Biochemist: The target is an archaeal DUF6782 domain-containing protein: MNSKERLKLSWKITNHINKKFCKNRLIIDKILFFNSIRKSKGCGVVHGFYDSNSKMIGIKNDISLIEQIETLCHELTHAYQHQIEKNNKLVHNKVGNKIFSKFMKSTEDILKISLSR

The starting nanobody, numbered sequentially, is: DVQLVESGGGLVQPGGSLRLSCAYSGSTIFIKSIDWYRQAPGKERELVAGINLGLLGEADSTNYADSVKGRFTISRDSAKNTVYLQMNSLKPEDTAVYYCNAEKPGFGGKESYWGQGTQVTVSS

Predicted starting complex, target first:
């Protein structure tokens, strides 16, 4: 999958989730794929981020497509926590895990259609 | 949620062969790995063989415990959503309940799913 197709799929997933779970009230200004220039010292590798100020999502470029889509759903869950739940603390809790699971399940439905073509 | 159903266990003589099947269903697209574990009576559950699932033309990758290398082969039929464990040259030490395990991403970590297990008994 080339970078244009990947970005198009990422927006398809984002827009679907926004419509289905957020009443189109989620604002994502930009989705960017970034290359790792340098590994974090002694830590795991950051796969992505959601920036609450700019409402941007960044996804690491040098991971598999399935991991990138997983990361997108992860960062959309943080965007939901921030914008829909009105929570500035982006934490991994039970409520967040349920939301993430719904996003992942709904994304599987999109991927089944896209992969079967 | 992921459902796993193991089959193919049974009684076999030393030196014999069995093929175990793990059928996986439910929310399967994001499964990262399917692994076989075994647990003999009075022992800890141990990894036997694992397969990391490739996507979009990427090849699957496999790994094996040292005790089964060269005798066991793990494989996948993605059309059937099934992982196989071909067990050759079976020894009495291979007697155990064999469990299939799937791992997929969770929000704060990994999510792990287990089957009910299938008994393998190697006895003369």

Structural biologist: Every structure here is computed, and every verdict on binding is a prediction from a modeled interface rather than a measurement.

Biochemist: Do S27→A and K32→T, in the binder's CDR1, weaken binding?

Structural biologist: Yes, the prediction is that they do. S27 only grazes the target, but K32 forms salt bridges with target E67 and E70, which neutral threonine cannot replace. That may be the cost, though the new design cannot be placed reliably.

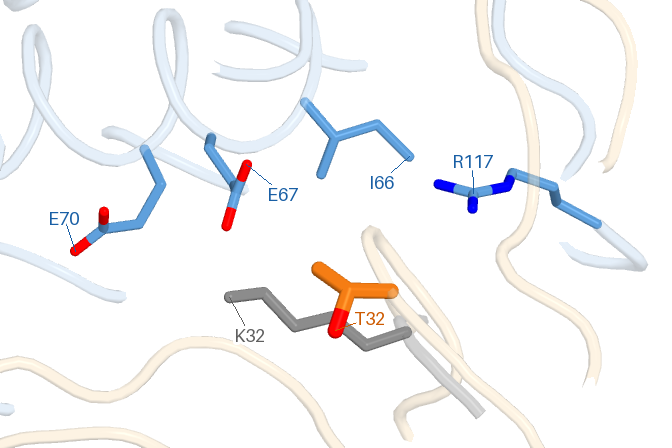
K32→T near target E67 and E70, with the old side chain gray, the new one orange and target residues blue. Each close-up shows one of several predicted models, with close polar atoms joined by dashes; the discussion ignores those that don't recur across predictions.

Biochemist: Might K104→A with G106→A, in CDR3, bind more poorly?

Structural biologist: Yes, poorer binding is expected. Alanine removes K104's salt bridge to target E108, while replacing G106, beside target F100, may restrict the loop. The pose is too uncertain to say more.

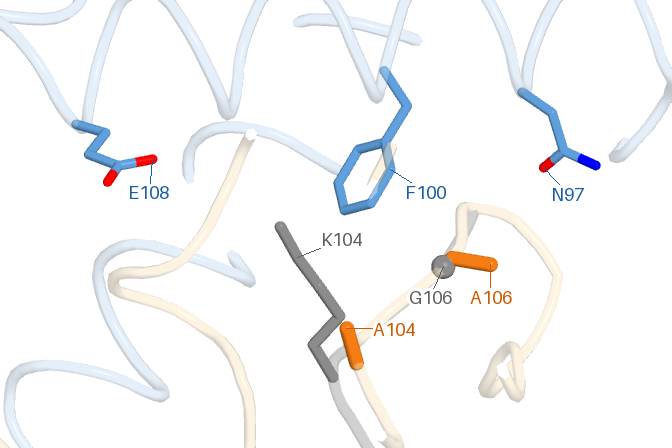
K104→A and G106→A with target N97, F100 and E108.

Biochemist: Would adopting S27→H and F30→V improve our hit?

Structural biologist: No, a predicted setback. F30 lies against target I66, I69, M104, E108 and L111, a mostly hydrophobic patch that short, branched valine may suit poorly. Neither new residue can be located dependably.

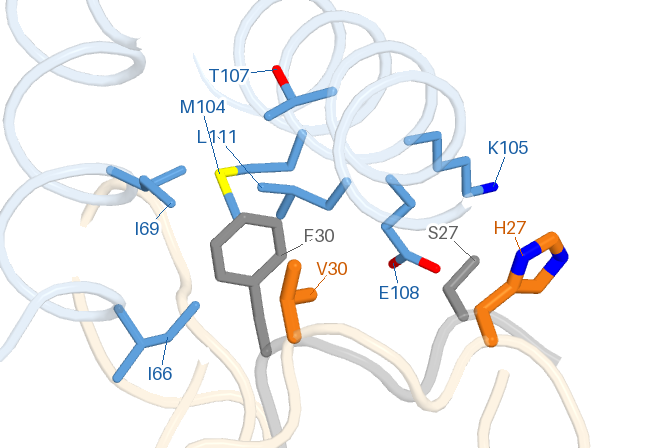
S27→H and F30→V with target I66, I69, M104, K105 and L111.

Biochemist: Do P105→Y and F107→M, in CDR3, weaken binding?

Structural biologist: Yes, severely in the prediction. P105 rests on target E70, and F107 nestles among target H74, T77, H78, Q81, H92, G96, N97 and F100. Losing a rigid proline and a flat ring could both matter, but no trustworthy pose emerges.

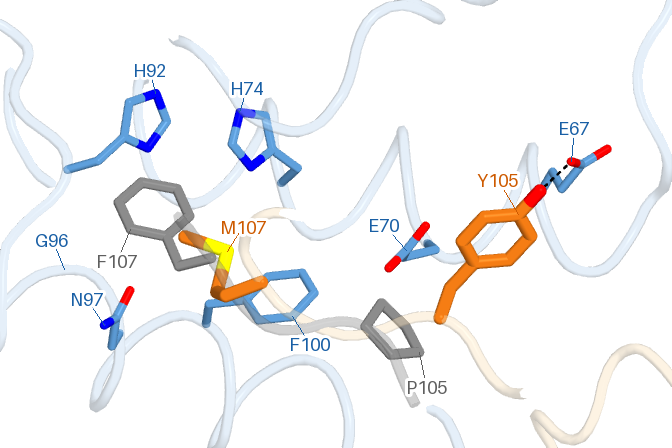
P105→Y and F107→M with target E70, H74, H92 and F100.

Biochemist: Might S27→T with T28→H bind more poorly?

Structural biologist: Yes, it should. Both original CDR1 residues merely brush target E108, and S27 also K105. The variant's placement is uncertain, and such faint contacts don't explain the decline.

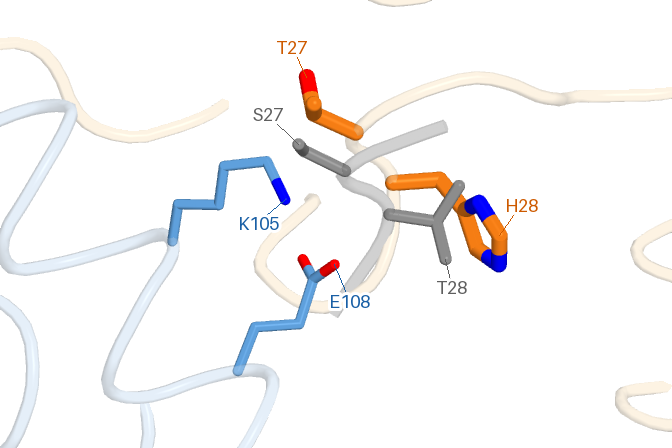
S27→T and T28→H with target K105 and E108.

Biochemist: Would switching to K32→V and L55→V be an improvement?

Structural biologist: No, a large predicted setback. K32's salt bridges are again forfeited, and in CDR2 valine shortens a side chain that reaches target I66. Either could hurt; the model offers no reliable arrangement.

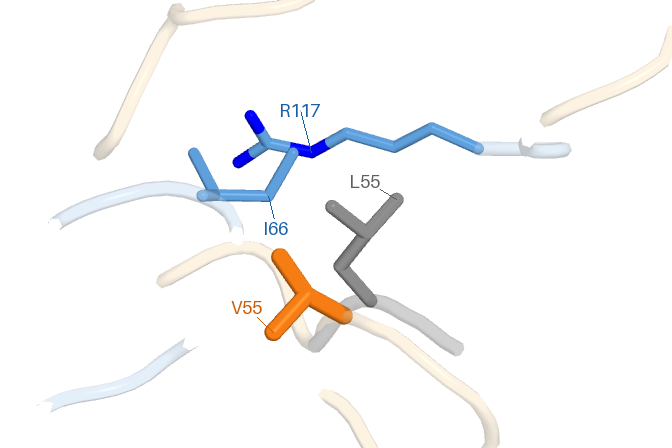
L55→V with target I66 and R117.

Biochemist: Do S27→R and N52→R weaken binding?

Structural biologist: No, they are predicted to strengthen it. Where serine hardly touched, R27 forms salt bridges with target E108 and D109 and hydrogen-bonds to K105's backbone, despite the like charge of target K112 nearby. R52, in CDR2, makes no lasting contact, so R27 is the likelier contributor. Binder E58 also gains a salt bridge to target R6, while K32 loses its bridge to E67. This design becomes the incumbent.

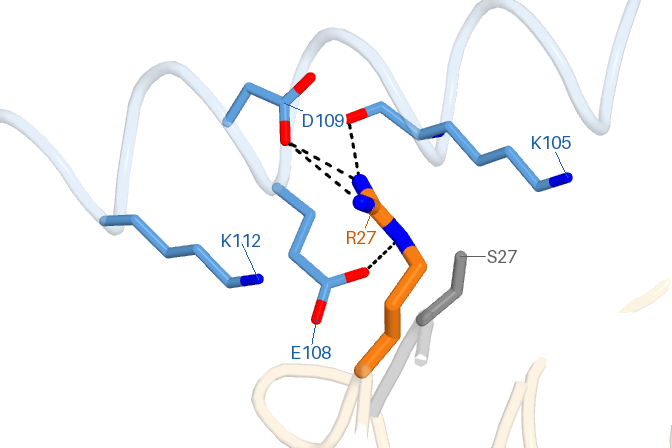
S27→R with target K105, E108, D109 and K112.

Biochemist: Might F30→Y with L55→V bind more poorly than that incumbent?

Structural biologist: Yes, far poorer binding is expected. Tyrosine could bring a hydroxyl into F30's greasy surroundings at target I69, M104 and L111, and valine may fall short of target L65 and I66. Without a credible pose, both remain guesses.

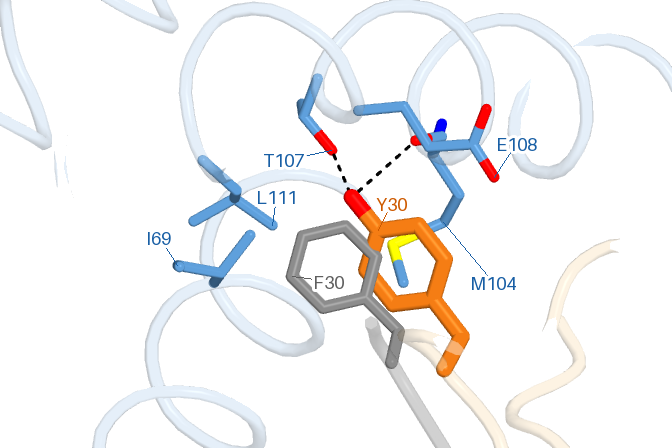
F30→Y with target I69, M104, T107, E108 and L111.

Biochemist: Would taking I29→L and F30→L improve matters?

Structural biologist: Yes, a predicted improvement, and both carry forward. L29 keeps isoleucine's backbone hydrogen bond to target E108 and its contacts with K112 and L115, and adds L111. L30 retains only target E108 from phenylalanine's broad footprint. Perhaps the two leucines fit the helix better together, but the contacts explain little.

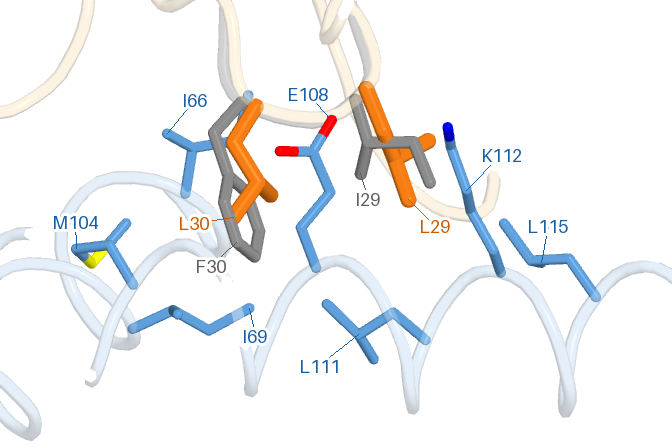
I29→L and F30→L with target E108, L111, K112 and L115.

Biochemist: Do E103→K and G108→A, in CDR3, weaken binding?

Structural biologist: No, modeled binding strengthens, giving a new incumbent. Position 103 has no stable target contact either way. Binder A108 skims target H92 and N97, where glycine skimmed H74 and H92, and a salt bridge modeled in the previous incumbent between binder R52 and target E67 disappears. The contacts don't account for the gain; altered charge or a stiffer loop might.

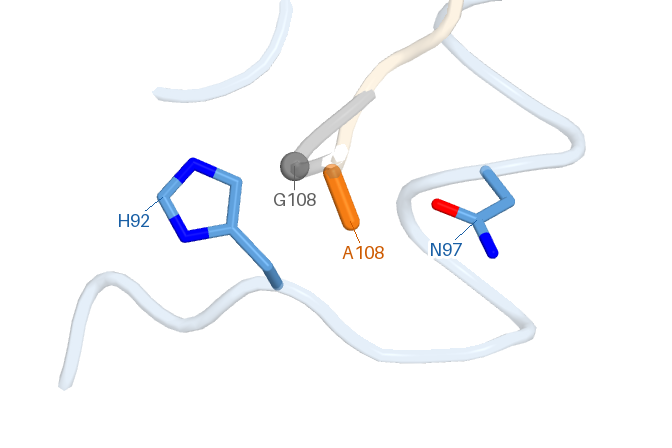
G108→A with target H92 and N97.

Biochemist: Might L30→Q with G106→R bind more poorly?

Structural biologist: Yes, it should be much poorer. Q30 adds hydrogen bonds to target T107 and the M104 backbone, while R106, like glycine, scarcely engages. But the pose shifts, and R27 loses its bonds to target K105 and D109, which may outweigh the additions.

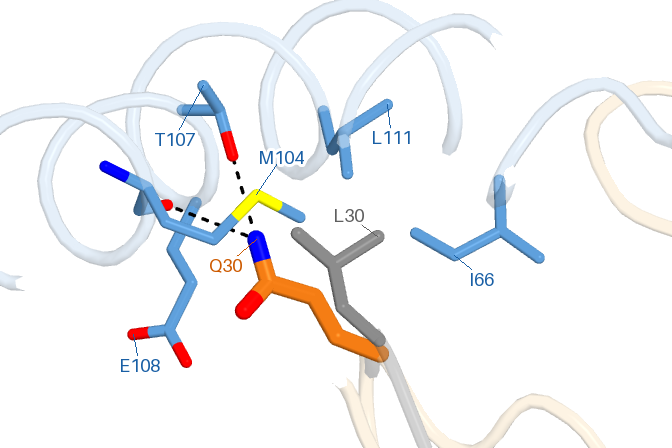
L30→Q with target I66, M104, T107 and E108.

Biochemist: Would trading the incumbent for R27→Y and L55→Q help?

Structural biologist: No, a major setback is predicted. Y27 still leans on target K105 and E108 but cannot form arginine's salt bridges. Polar Q55 keeps target I66 but loses L65, and binder E58 loses its backbone hydrogen bond there. Both loops seem to suffer.

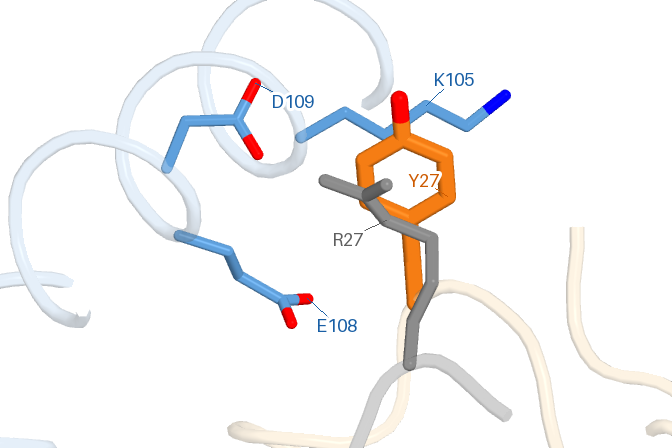
R27→Y with target K105, E108 and D109.

Biochemist: Do L53→M and P105→S weaken binding?

Structural biologist: Yes, sharply, by prediction. CDR2 position 53 stays at the fringe of target I66. S105 gains a hydrogen bond to target E70 but gives up proline's contacts with F100 and M104, suggesting that nonpolar contact or rigidity matters more here.

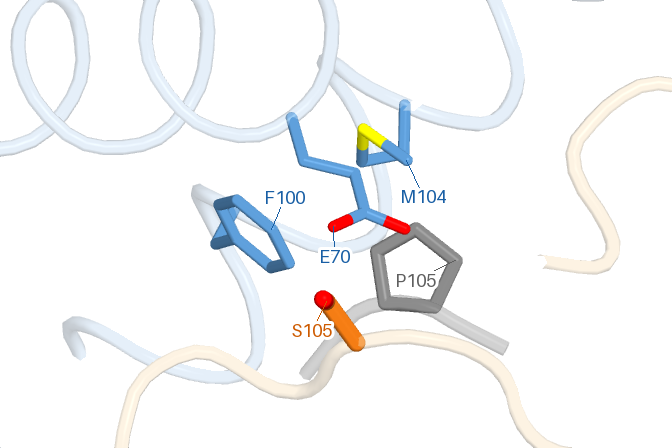
P105→S with target E70, F100 and M104.

Biochemist: Might K104→R with P105→Y bind more poorly?

Structural biologist: Yes, considerably poorer binding is expected. R104 preserves the salt bridge to target E108. Y105 keeps target F100 and M104 but loses E70, and R27 lets go of the K105 backbone and D109. Hydrophobic contact alone seems not to replace proline, though R104 may share the blame.

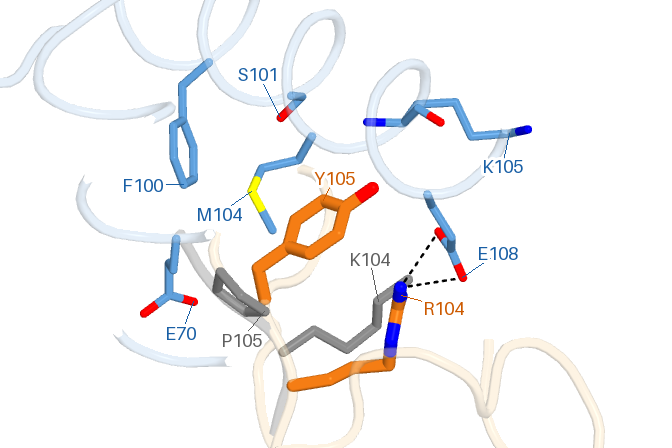
K104→R and P105→Y with target E70, F100, M104 and E108.

Biochemist: Would L53→A with A108→L improve on the incumbent?

Structural biologist: No, it's a lateral change in the prediction, so the incumbent stays. Position 53 remains marginal. Binder L108 settles against target H92, N93 and N97, more fully than alanine, but K104 loses its salt bridge to target E108. The effects may cancel.

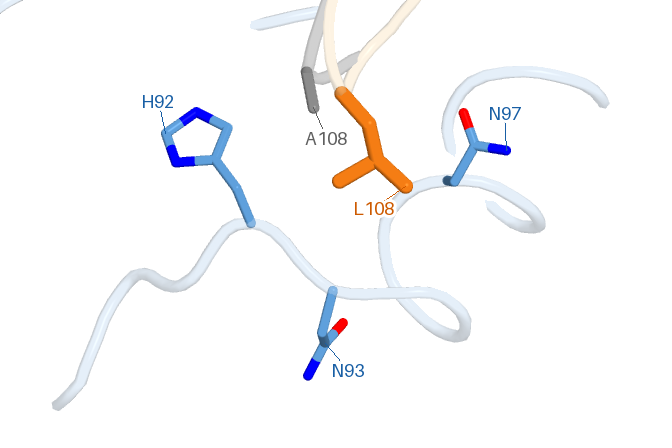
A108→L with target H92, N93 and N97.

Biochemist: Do R27→S and L30→F weaken binding?

Structural biologist: Yes, the predicted loss is large. With these starting residues restored, F30 reaches target I66, I69 and M104, but S27 offers only a hydrogen bond to E108 in place of arginine's network, and L29 loses target K112 and L115. The ring's wider contact apparently cannot compensate.

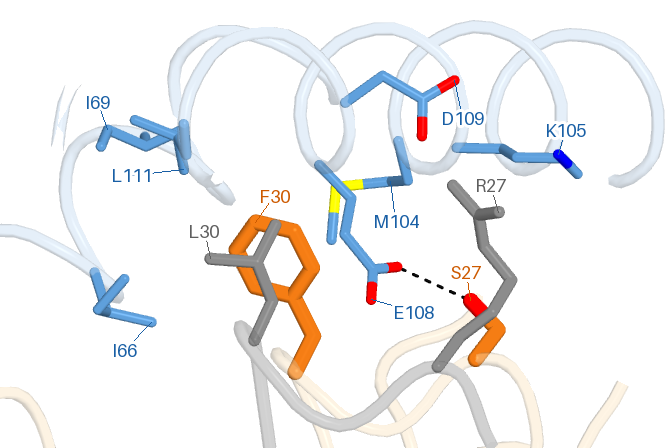
R27→S and L30→F with target I66, I69, M104, E108 and D109.

Biochemist: Which design comes out best?

Structural biologist: The one carrying S27→R, I29→L, F30→L, N52→R, E103→K and G108→A. It has a confidently modeled interface and is predicted to bind far better than the start: DVQLVESGGGLVQPGGSLRLSCAYSGRTLLIKSIDWYRQAPGKERELVAGIRLGLLGEADSTNYADSVKGRFTISRDSAKNTVYLQMNSLKPEDTAVYYCNAKKPGFAGKESYWGQGTQVTVSS

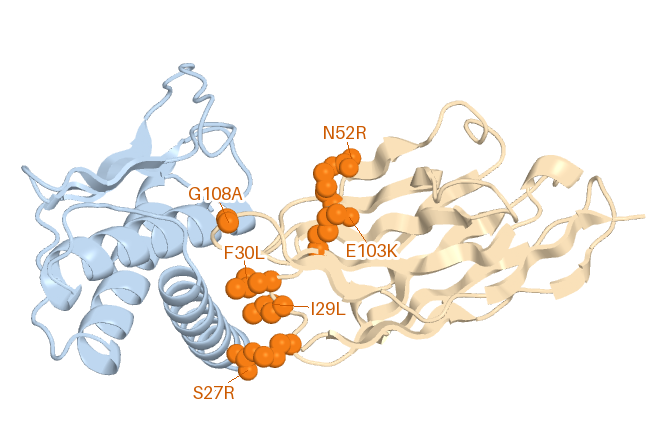
The final complex, target pale blue and binder pale orange, with side chains that differ from the start as orange spheres.

Biochemist: What does this target want from a binder?

Structural biologist: The predictions favor positive charges facing its acidic residues: binder R27 at target E108 and D109, K104 at E108, and K32 at E70. Binder E58 answers target R6. They favor leucines at binder 29, 30, 55 and 56, with L29 against target L111 and L115, and the CDR2 pair around L65. In CDR3, they favor proline at 105 and phenylalanine at 107, among target H74, H78, H92 and F100. Binder positions 53 and 108 look more tolerant.

They disfavor removing those positive charges, shortening L55, replacing P105, or putting polar groups at 30 or 55. Substitutions always come in pairs here, so each individual preference remains an inference.